Designing a minibinder against GemA

The target was the regulatory protein GemA from Rhodobacterales, and the binder was an 84-residue minibinder. All structures and outcomes described here are a model's predictions, untested by experiment.

Target sequence: MSNPKTSPQRRNSDLAMIHIGAKRLFGDVSKAGDGREAYEDWLERHTGKRSAGKLTTGQRIDLIKMMRKDGLIPDRSIGGKGPTANGEERPTSSQWAKIAALGRAMGWAQGLEDERLRSFVKRTAKVSSTKFLSRTQASKVIMGLEVWVAERQATDDGGGNAVS

Starting design: MRRRLRRAMRLVFFFMERFFDRFLELARRLKNKEVASRLHDKYYEKIRRLVRRFRDDPEAAKEAAEEIRELMDEVERDFRRFRQ

The predicted pose of the binder on its target:
Amino acid sequence: MSNPKTSPQRRNSDLAMIHIGAKRLFGDVSKAGDGREAYEDWLERHTGKRSAGKLTTGQRIDLIKMMRKDGLIPDRSIGGKGPTANGEERPTSSQWAKIAALGRAMGWAQGLEDERLRSFVKRTAKVSSTKFLSRTQASKVIMGLEVWVAERQATDDGGGNAVS
Amino acid sequence: MRRRLRRAMRLVFFFMERFFDRFLELARRLKNKEVASRLHDKYYEKIRRLVRRFRDDPEAAKEAAEEIRELMDEVERDFRRFRQ
Repeated sequence: MSNPKTSPQRRNSDLAMIHIGAKRLFGDVSKAGDGREAYEDWLERHTGKRSAGKLTTGQRIDLIKMMRKDGLIPDRSIGGKGPTANGEERPTSSQWAKIAALGRAMGWAQGLEDERLRSFVKRTAKVSSTKFLSRTQASKVIMGLEVWVAERQATDDGGGNAVS
Repeated sequence: MRRRLRRAMRLVFFFMERFFDRFLELARRLKNKEVASRLHDKYYEKIRRLVRRFRDDPEAAKEAAEEIRELMDEVERDFRRFRQ
């Protein structure tokens, strides 16, 4: 399974992964960056700590799992790597994050791991697995979800908003 | 659930699907993938605006569907310009 001497390498890999997702959420999260304080606030809300270097192994694993569900970092169980068989581009990170966010707006709470969201993606893009999704197919999925989210919100709000 | 919104949703969803399926077919034939990417961004934004319009006005769905059909003609012309 894992090599015993990979514990420091696992920590560094975990921290790099968290950094990737944080940049997606907050932009420049370097010490002087405009997104640094928002990143630290977010990290504290989720873990109780303002530095990723202080997280336990379990905290890093949980945080990374959450970020994968939200499409903030890559998840090979969901998305394919490299061009498709037809040479098409894969969905961007922004597209995966958008798909996850729209799934949550549909009430599909498990993000990219939610079977209802995965079923919608497969049905709408006509793919047997989310791993085969291309960038254009992701755009199709996003636009489809936008339509369904709008319809669901109108239904849940009793025809428009909480006031009426 | 609102019946009028559901019907409008089905119409827009149907034509949106037709558009992206055709776009994908055309893009697969184009050698210059940077051009295909630019055309994707152009038409994605156009479709997004149309979808937003019908959200609060189901009667706009028939107009949106017709506009998507016109976009299909436009996208055919754009891909012809960049073929070769």

The starting design laid two helices against a mostly helical surface. On helix 1, L5 and M9 met the target's E151, with M9 also touching V147, while F13 rested against the target's F120, G144 and W148. Binder residues M16, E17, F20 and D21 surrounded the target's K140, the two acids forming salt bridges with it. Farther along, L24 lay on the target's T136 and Q137, and R28 reached its loop residues N86 and E88.

On helix 2, H40 hydrogen-bonded to the target's S139, and Y44, I47, R48 and V51 gathered around the target's M143. Each variant was made from the working design, meaning the best one up to that point, and all edited positions belong to the binder.

1. The first variant changed F to I at position 20 and Y to S at position 44, and was predicted to compromise binding severely. The original rings, one from each helix, had both lain against the target's S139 and M143, with F20 also touching K140. Without them, the model could not place the binder reliably. Lost aromatic packing was a plausible cause, though neither edit could be blamed alone.

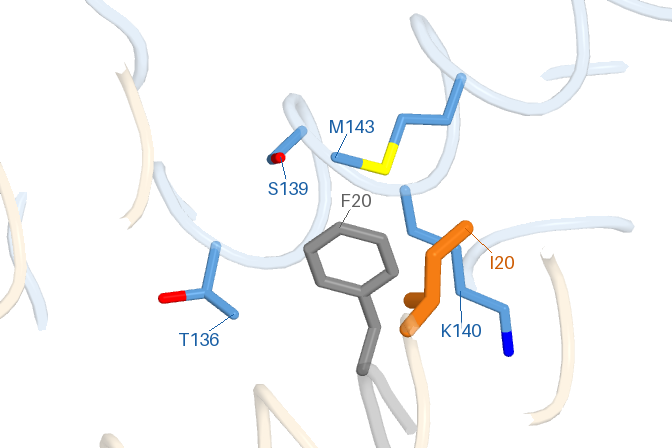
F to I at position 20, with the old side chain in gray, the new one in orange, and target residues T136, S139, K140 and M143 in blue. Only one of the repeated predictions is pictured each time, with dashes for its possible hydrogen bonds; the text counts only contacts that most of the models share.

2. With F to V at position 20 and F to Y at position 54, the variant was modelled as a far worse binder than the working design. No dependable pose emerged. F54, on helix 2, had only grazed the target's V147, whereas F20 had sat well within the interface. That made the small valine the likelier culprit, although this pairing could not separate the edits.

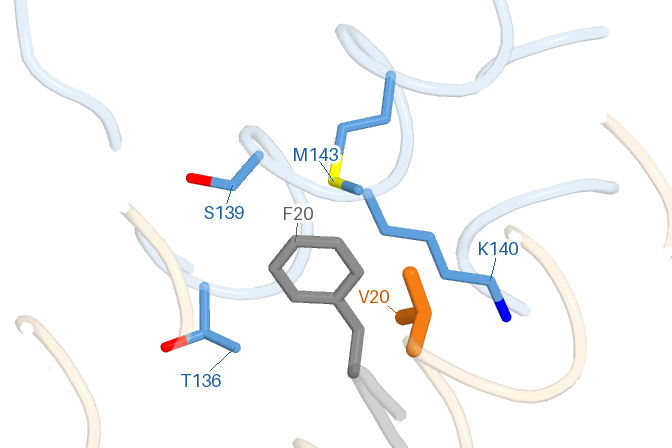
F to V at position 20, beside target residues T136, S139, K140 and M143.

3. Changing H to F at position 40 gave, by the model's reckoning, a much weaker binder. The histidine had touched the target's S139 and hydrogen-bonded to it, and the variant had no trustworthy placement. Phenylalanine's side chain cannot make that bond, which may have mattered in this particular sequence, but the result did not establish a general need for it.

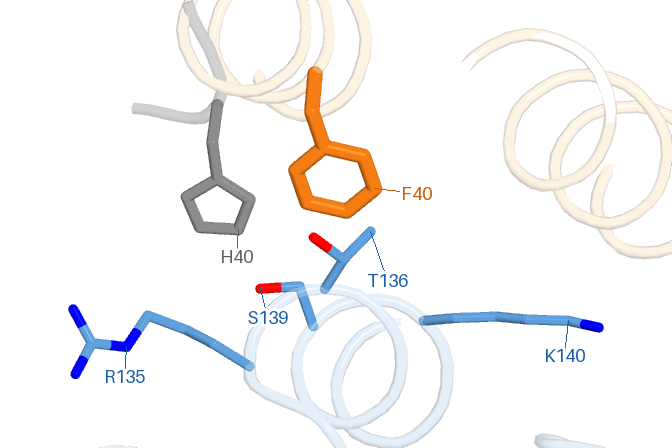
H to F at position 40, with target residues R135, T136, S139 and K140.

4. Together, I to L at position 47 and R to S at position 48 rendered the binder stickier toward the target in the prediction. Both helix 2 residues had pressed against the target's M143. Leucine kept that contact with a differently branched side chain, while serine only brushed it, and the binder's H40 stopped packing against S139. Leucine may have fitted the methionine better, or removing arginine may have eased crowding. Both edits entered the working design.

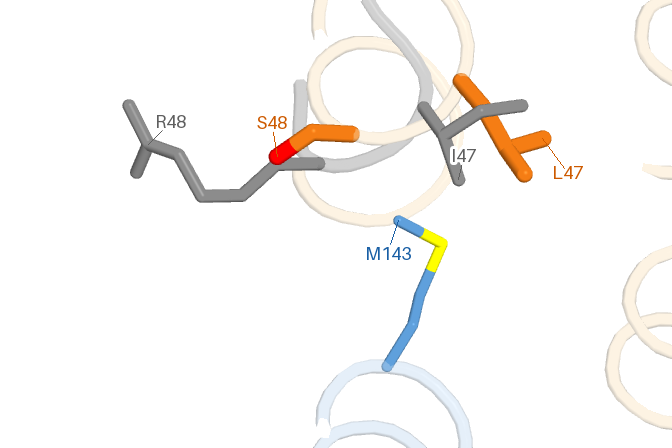
I to L at position 47 and R to S at position 48, next to target residue M143.

5. For H to D at position 40 with V to Q at position 51, the computed verdict was greatly reduced binding. Aspartate kept the histidine's contacts in the working design, touching the target's T136 and hydrogen-bonding to S139. Glutamine stayed on the target's M143 and added a hydrogen bond to its backbone. Helix 1 gained some contacts, but F13 lost the target's F120 and W148, and R28 lost N86. That shift, or the cost of burying polar groups, may have outweighed the new bond.

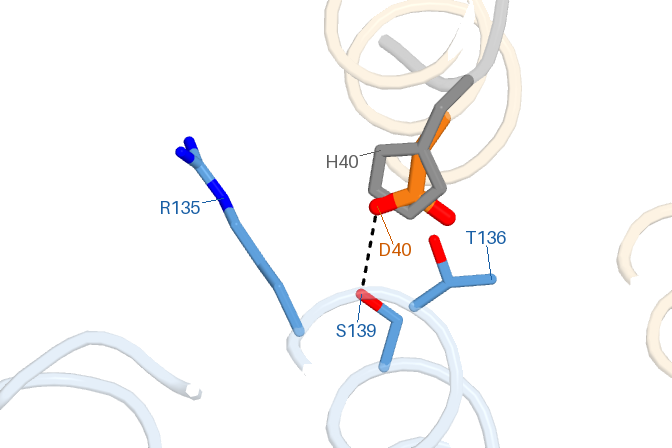
H to D at position 40, with target residues R135, T136 and S139.

6. When M to Q at position 16 and F to L at position 20 were applied, binding was expected to weaken sharply. These neighbours on helix 1 had both covered the target's M143, and the variant could not be positioned with confidence. Glutamine added polarity and leucine lacked the broad, flat ring, so either could have spoiled the hydrophobic patch.

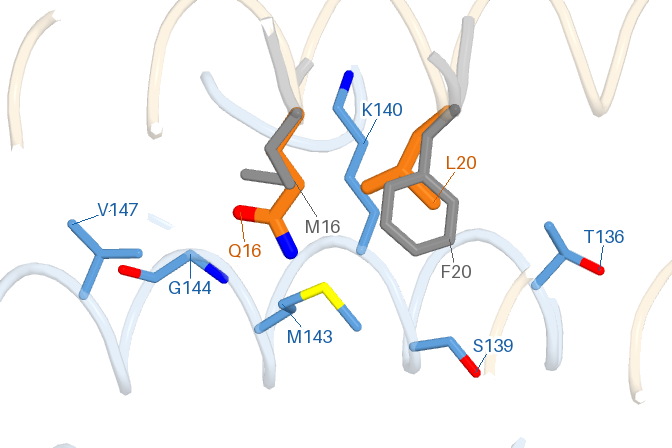
M to Q at position 16 and F to L at position 20, laid onto the earlier design's pose, with target residues T136, S139, K140, M143, G144 and V147.

7. On its own, M to W at position 16 appeared in the model to compromise binding badly. The flexible methionine had rested on the target's M143, but tryptophan left no convincing bound arrangement. Its rigid double ring was probably too large for the space against the target helix.

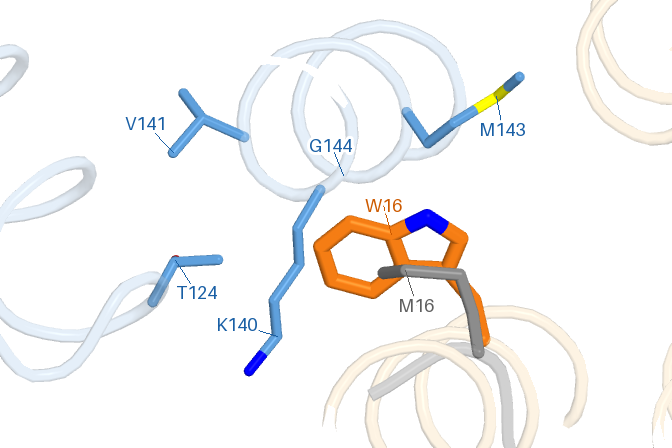
M to W at position 16, among target residues T124, K140, V141, M143 and G144.

8. The variant with M to A at position 9 was a better predicted binder than the working design. Methionine had spread from helix 1 across the target's V147, W148, A150 and E151. Alanine touched only W148 and E151, while the binder's L5 gained a contact with the target's A154. The smaller side chain may have let this end of the helix settle more comfortably. The edit was carried forward.

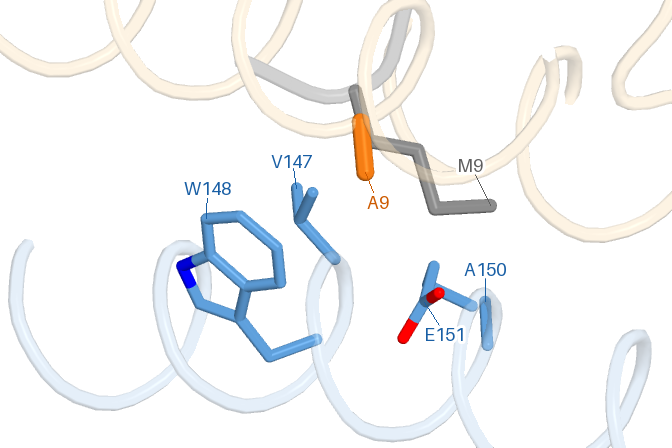
M to A at position 9, facing target residues V147, W148, A150 and E151.

9. Changing F to N at position 14 gave, by the model's reckoning, about as good a binder as the working design. Neither side chain made lasting contact with the target from this helix 1 site, which probably explained the tolerance. A salt bridge between the binder's E17 and the target's K140 appeared without evident benefit, and the edit was not kept.

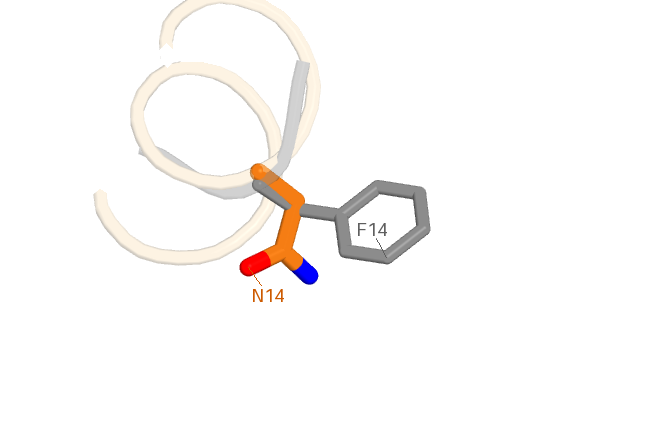
F to N at position 14, with no target residue near enough to be drawn.

10. The edit M to I at position 16 left the modelled binder about as sticky as before. Isoleucine took over the contact with the target's M143, and the binder's V12 and H40 gained packing against V147 and S139, respectively. A hydrophobic residue of similar size seemed to serve where tryptophan had not. The working design retained methionine.

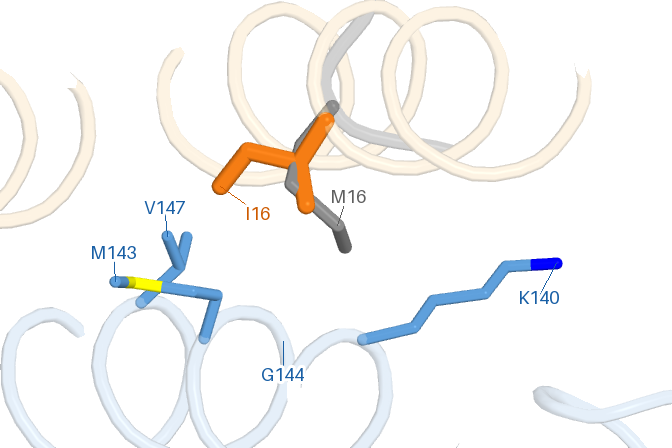
M to I at position 16, with target residues K140, M143, G144 and V147.

11. For L to R at position 11 with H to F at position 40, the predicted verdict was essentially unchanged binding. Position 11, on helix 1, had no steady hold on the target either way. F40 lost the hydrogen bond but lay against the target's T136 and S139, so packing may have compensated. The same edit had fared very poorly in variant 3, and the difference could have come from R11 or from the edits adopted since. Neither new edit was kept.

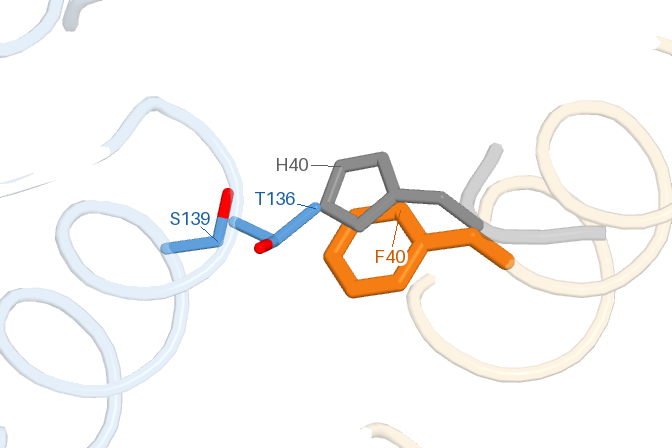
H to F at position 40, beside target residues T136 and S139.

12. When L to R at position 5 and E to M at position 17 were applied, binding was expected to stay much the same. Arginine still touched the target's A154 and added a hydrogen bond to its backbone, while methionine replaced glutamate against K140. Helix 1 gained packing elsewhere, but the binder's L47 left the target's M143. These changes may have offset one another, and the working design stood.

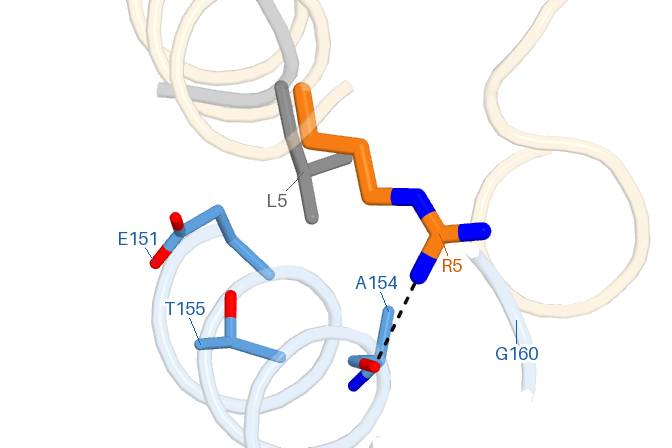
L to R at position 5, with target residues E151, A154, T155 and G160.

13. Changing E to R at position 45 appeared neutral for predicted binding. Although it reversed a charge on helix 2, neither residue engaged the target consistently. The charge presumably had no partner there to attract or repel, and the edit was left behind.

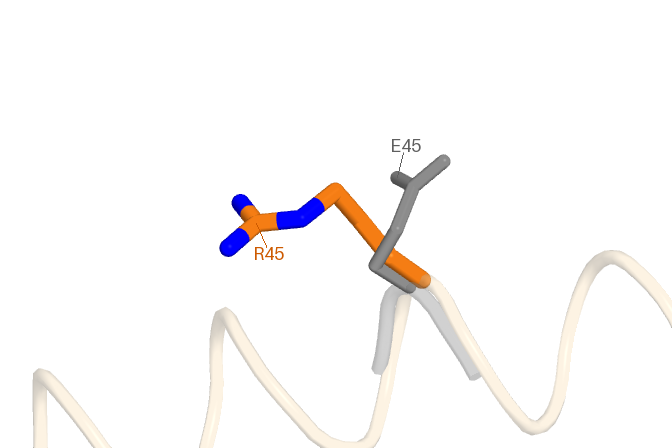
E to R at position 45, with no target residue close enough to show.

14. With F to V at position 20 alone, the variant was computed to be a worse binder than the working design. Phenylalanine had spanned the target's S139, K140 and M143, but valine reached only K140. The binder's H40 also lost its hydrogen bond to S139, and new contacts from its E17 and F54 did not make up the deficit. This isolated edit suggested that the ring's reach across the target helix mattered.

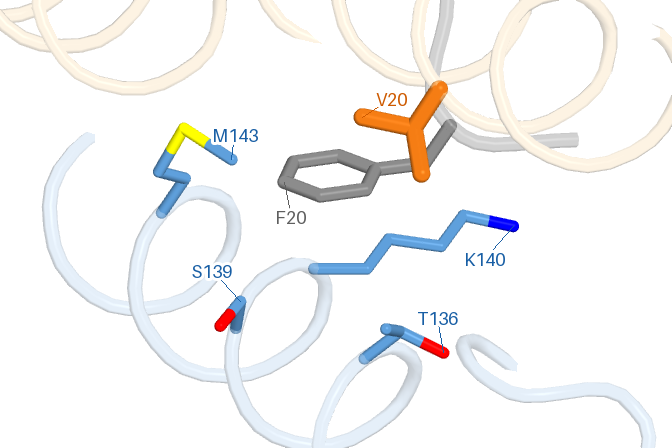
F to V at position 20, facing target residues T136, S139, K140 and M143.

15. The variant with R to Q at position 6 was, by the model's estimate, on a par with the working design. Both side chains merely skimmed the target's W148 and E151 from helix 1. Despite the nearby acid, arginine's positive charge seemed to contribute little. The edit was not adopted.

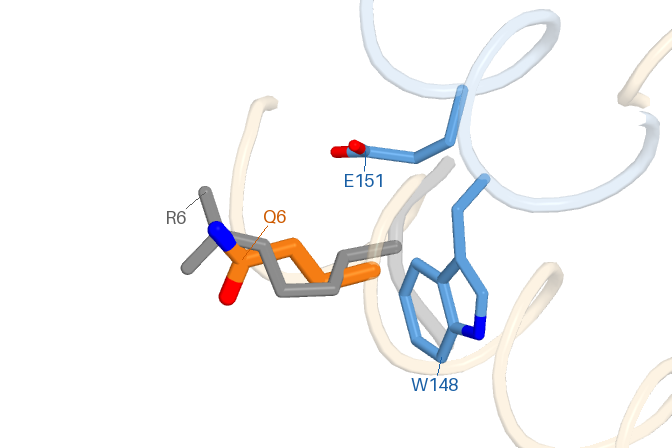
R to Q at position 6, near target residues W148 and E151.

16. Combining M to I at position 1 with F to T at position 20 made the binder less sticky in the prediction. Position 1, in the terminal loop, had no stable target contact before or after. Threonine, like valine, kept the target's K140 but gave up S139 and M143, and the binder's R28 lost its salt bridge to E88. The resemblance to variant 14 pointed to position 20 as the likely cause.

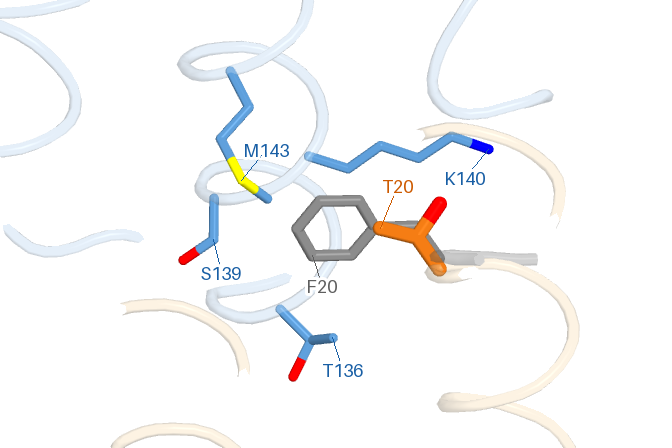
F to T at position 20, with target residues T136, S139, K140 and M143.

17. The computed verdict on F to P at position 54 was little change in binding. Proline gave up the ring's contact with the target's V147, and the binder's R55 left A150, while its R52 formed a salt bridge with the target's E146. Proline usually disturbs a helix, but these contacts were apparently dispensable or replaceable. The working design kept phenylalanine.

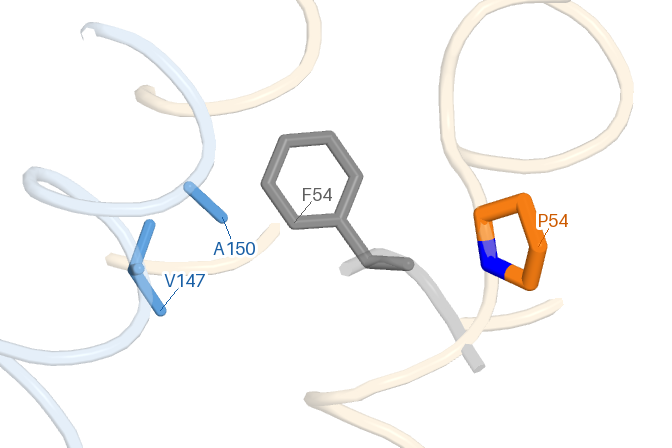
F to P at position 54, beside target residues V147 and A150.

18. When E to M at position 17 was applied alone, binding was expected to remain about level. Methionine lay along the target's K140 as glutamate had, suggesting that a negative charge was not required here. Helix 1 gained the same additional packing as in variant 12, while the binder's L47 and V51 both lost the target's M143. The edit was not carried forward.

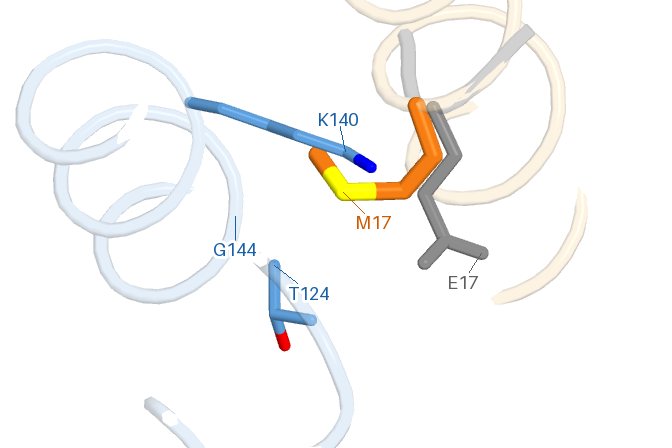
E to M at position 17, with target residues T124, K140 and G144.

The best design overall was variant 8, which combined M to A at position 9, I to L at position 47 and R to S at position 48. It was predicted to bind better than the starting design, with a confidently modelled interface.

Final design: MRRRLRRAARLVFFFMERFFDRFLELARRLKNKEVASRLHDKYYEKLSRLVRRFRDDPEAAKEAAEEIRELMDEVERDFRRFRQ

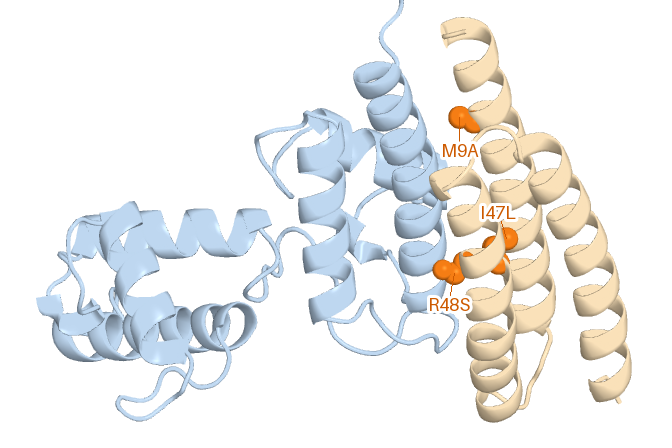
The final complex, with the target in pale blue, the binder in pale orange, and side chains that differ from the start as orange spheres.

Against GemA, the predictions favored hydrophobic cover along the target helix from S139 to W148, especially around M143. The clearest preference was for phenylalanine at binder position 20, since every variant with a smaller residue there fared worse. Position 16 suited a medium-sized hydrophobic residue, methionine or isoleucine, and position 9 did better with a small alanine. L47 and S48 were favored as a pair. The binder's F13, Y44 and V51 supplied further packing, while D21 formed salt bridges with the target's K126 and K140, and R28 with its E88, though none of these was tested alone.

Histidine was the safest choice at binder position 40, where phenylalanine was tolerated in only one of two settings. The predictions argued against shrinking F20, putting tryptophan at position 16, or pairing D40 with Q51. They gave little reward for edits at the fringe of the interface or away from it, and an extra hydrogen bond or salt bridge was no assurance of stronger predicted binding.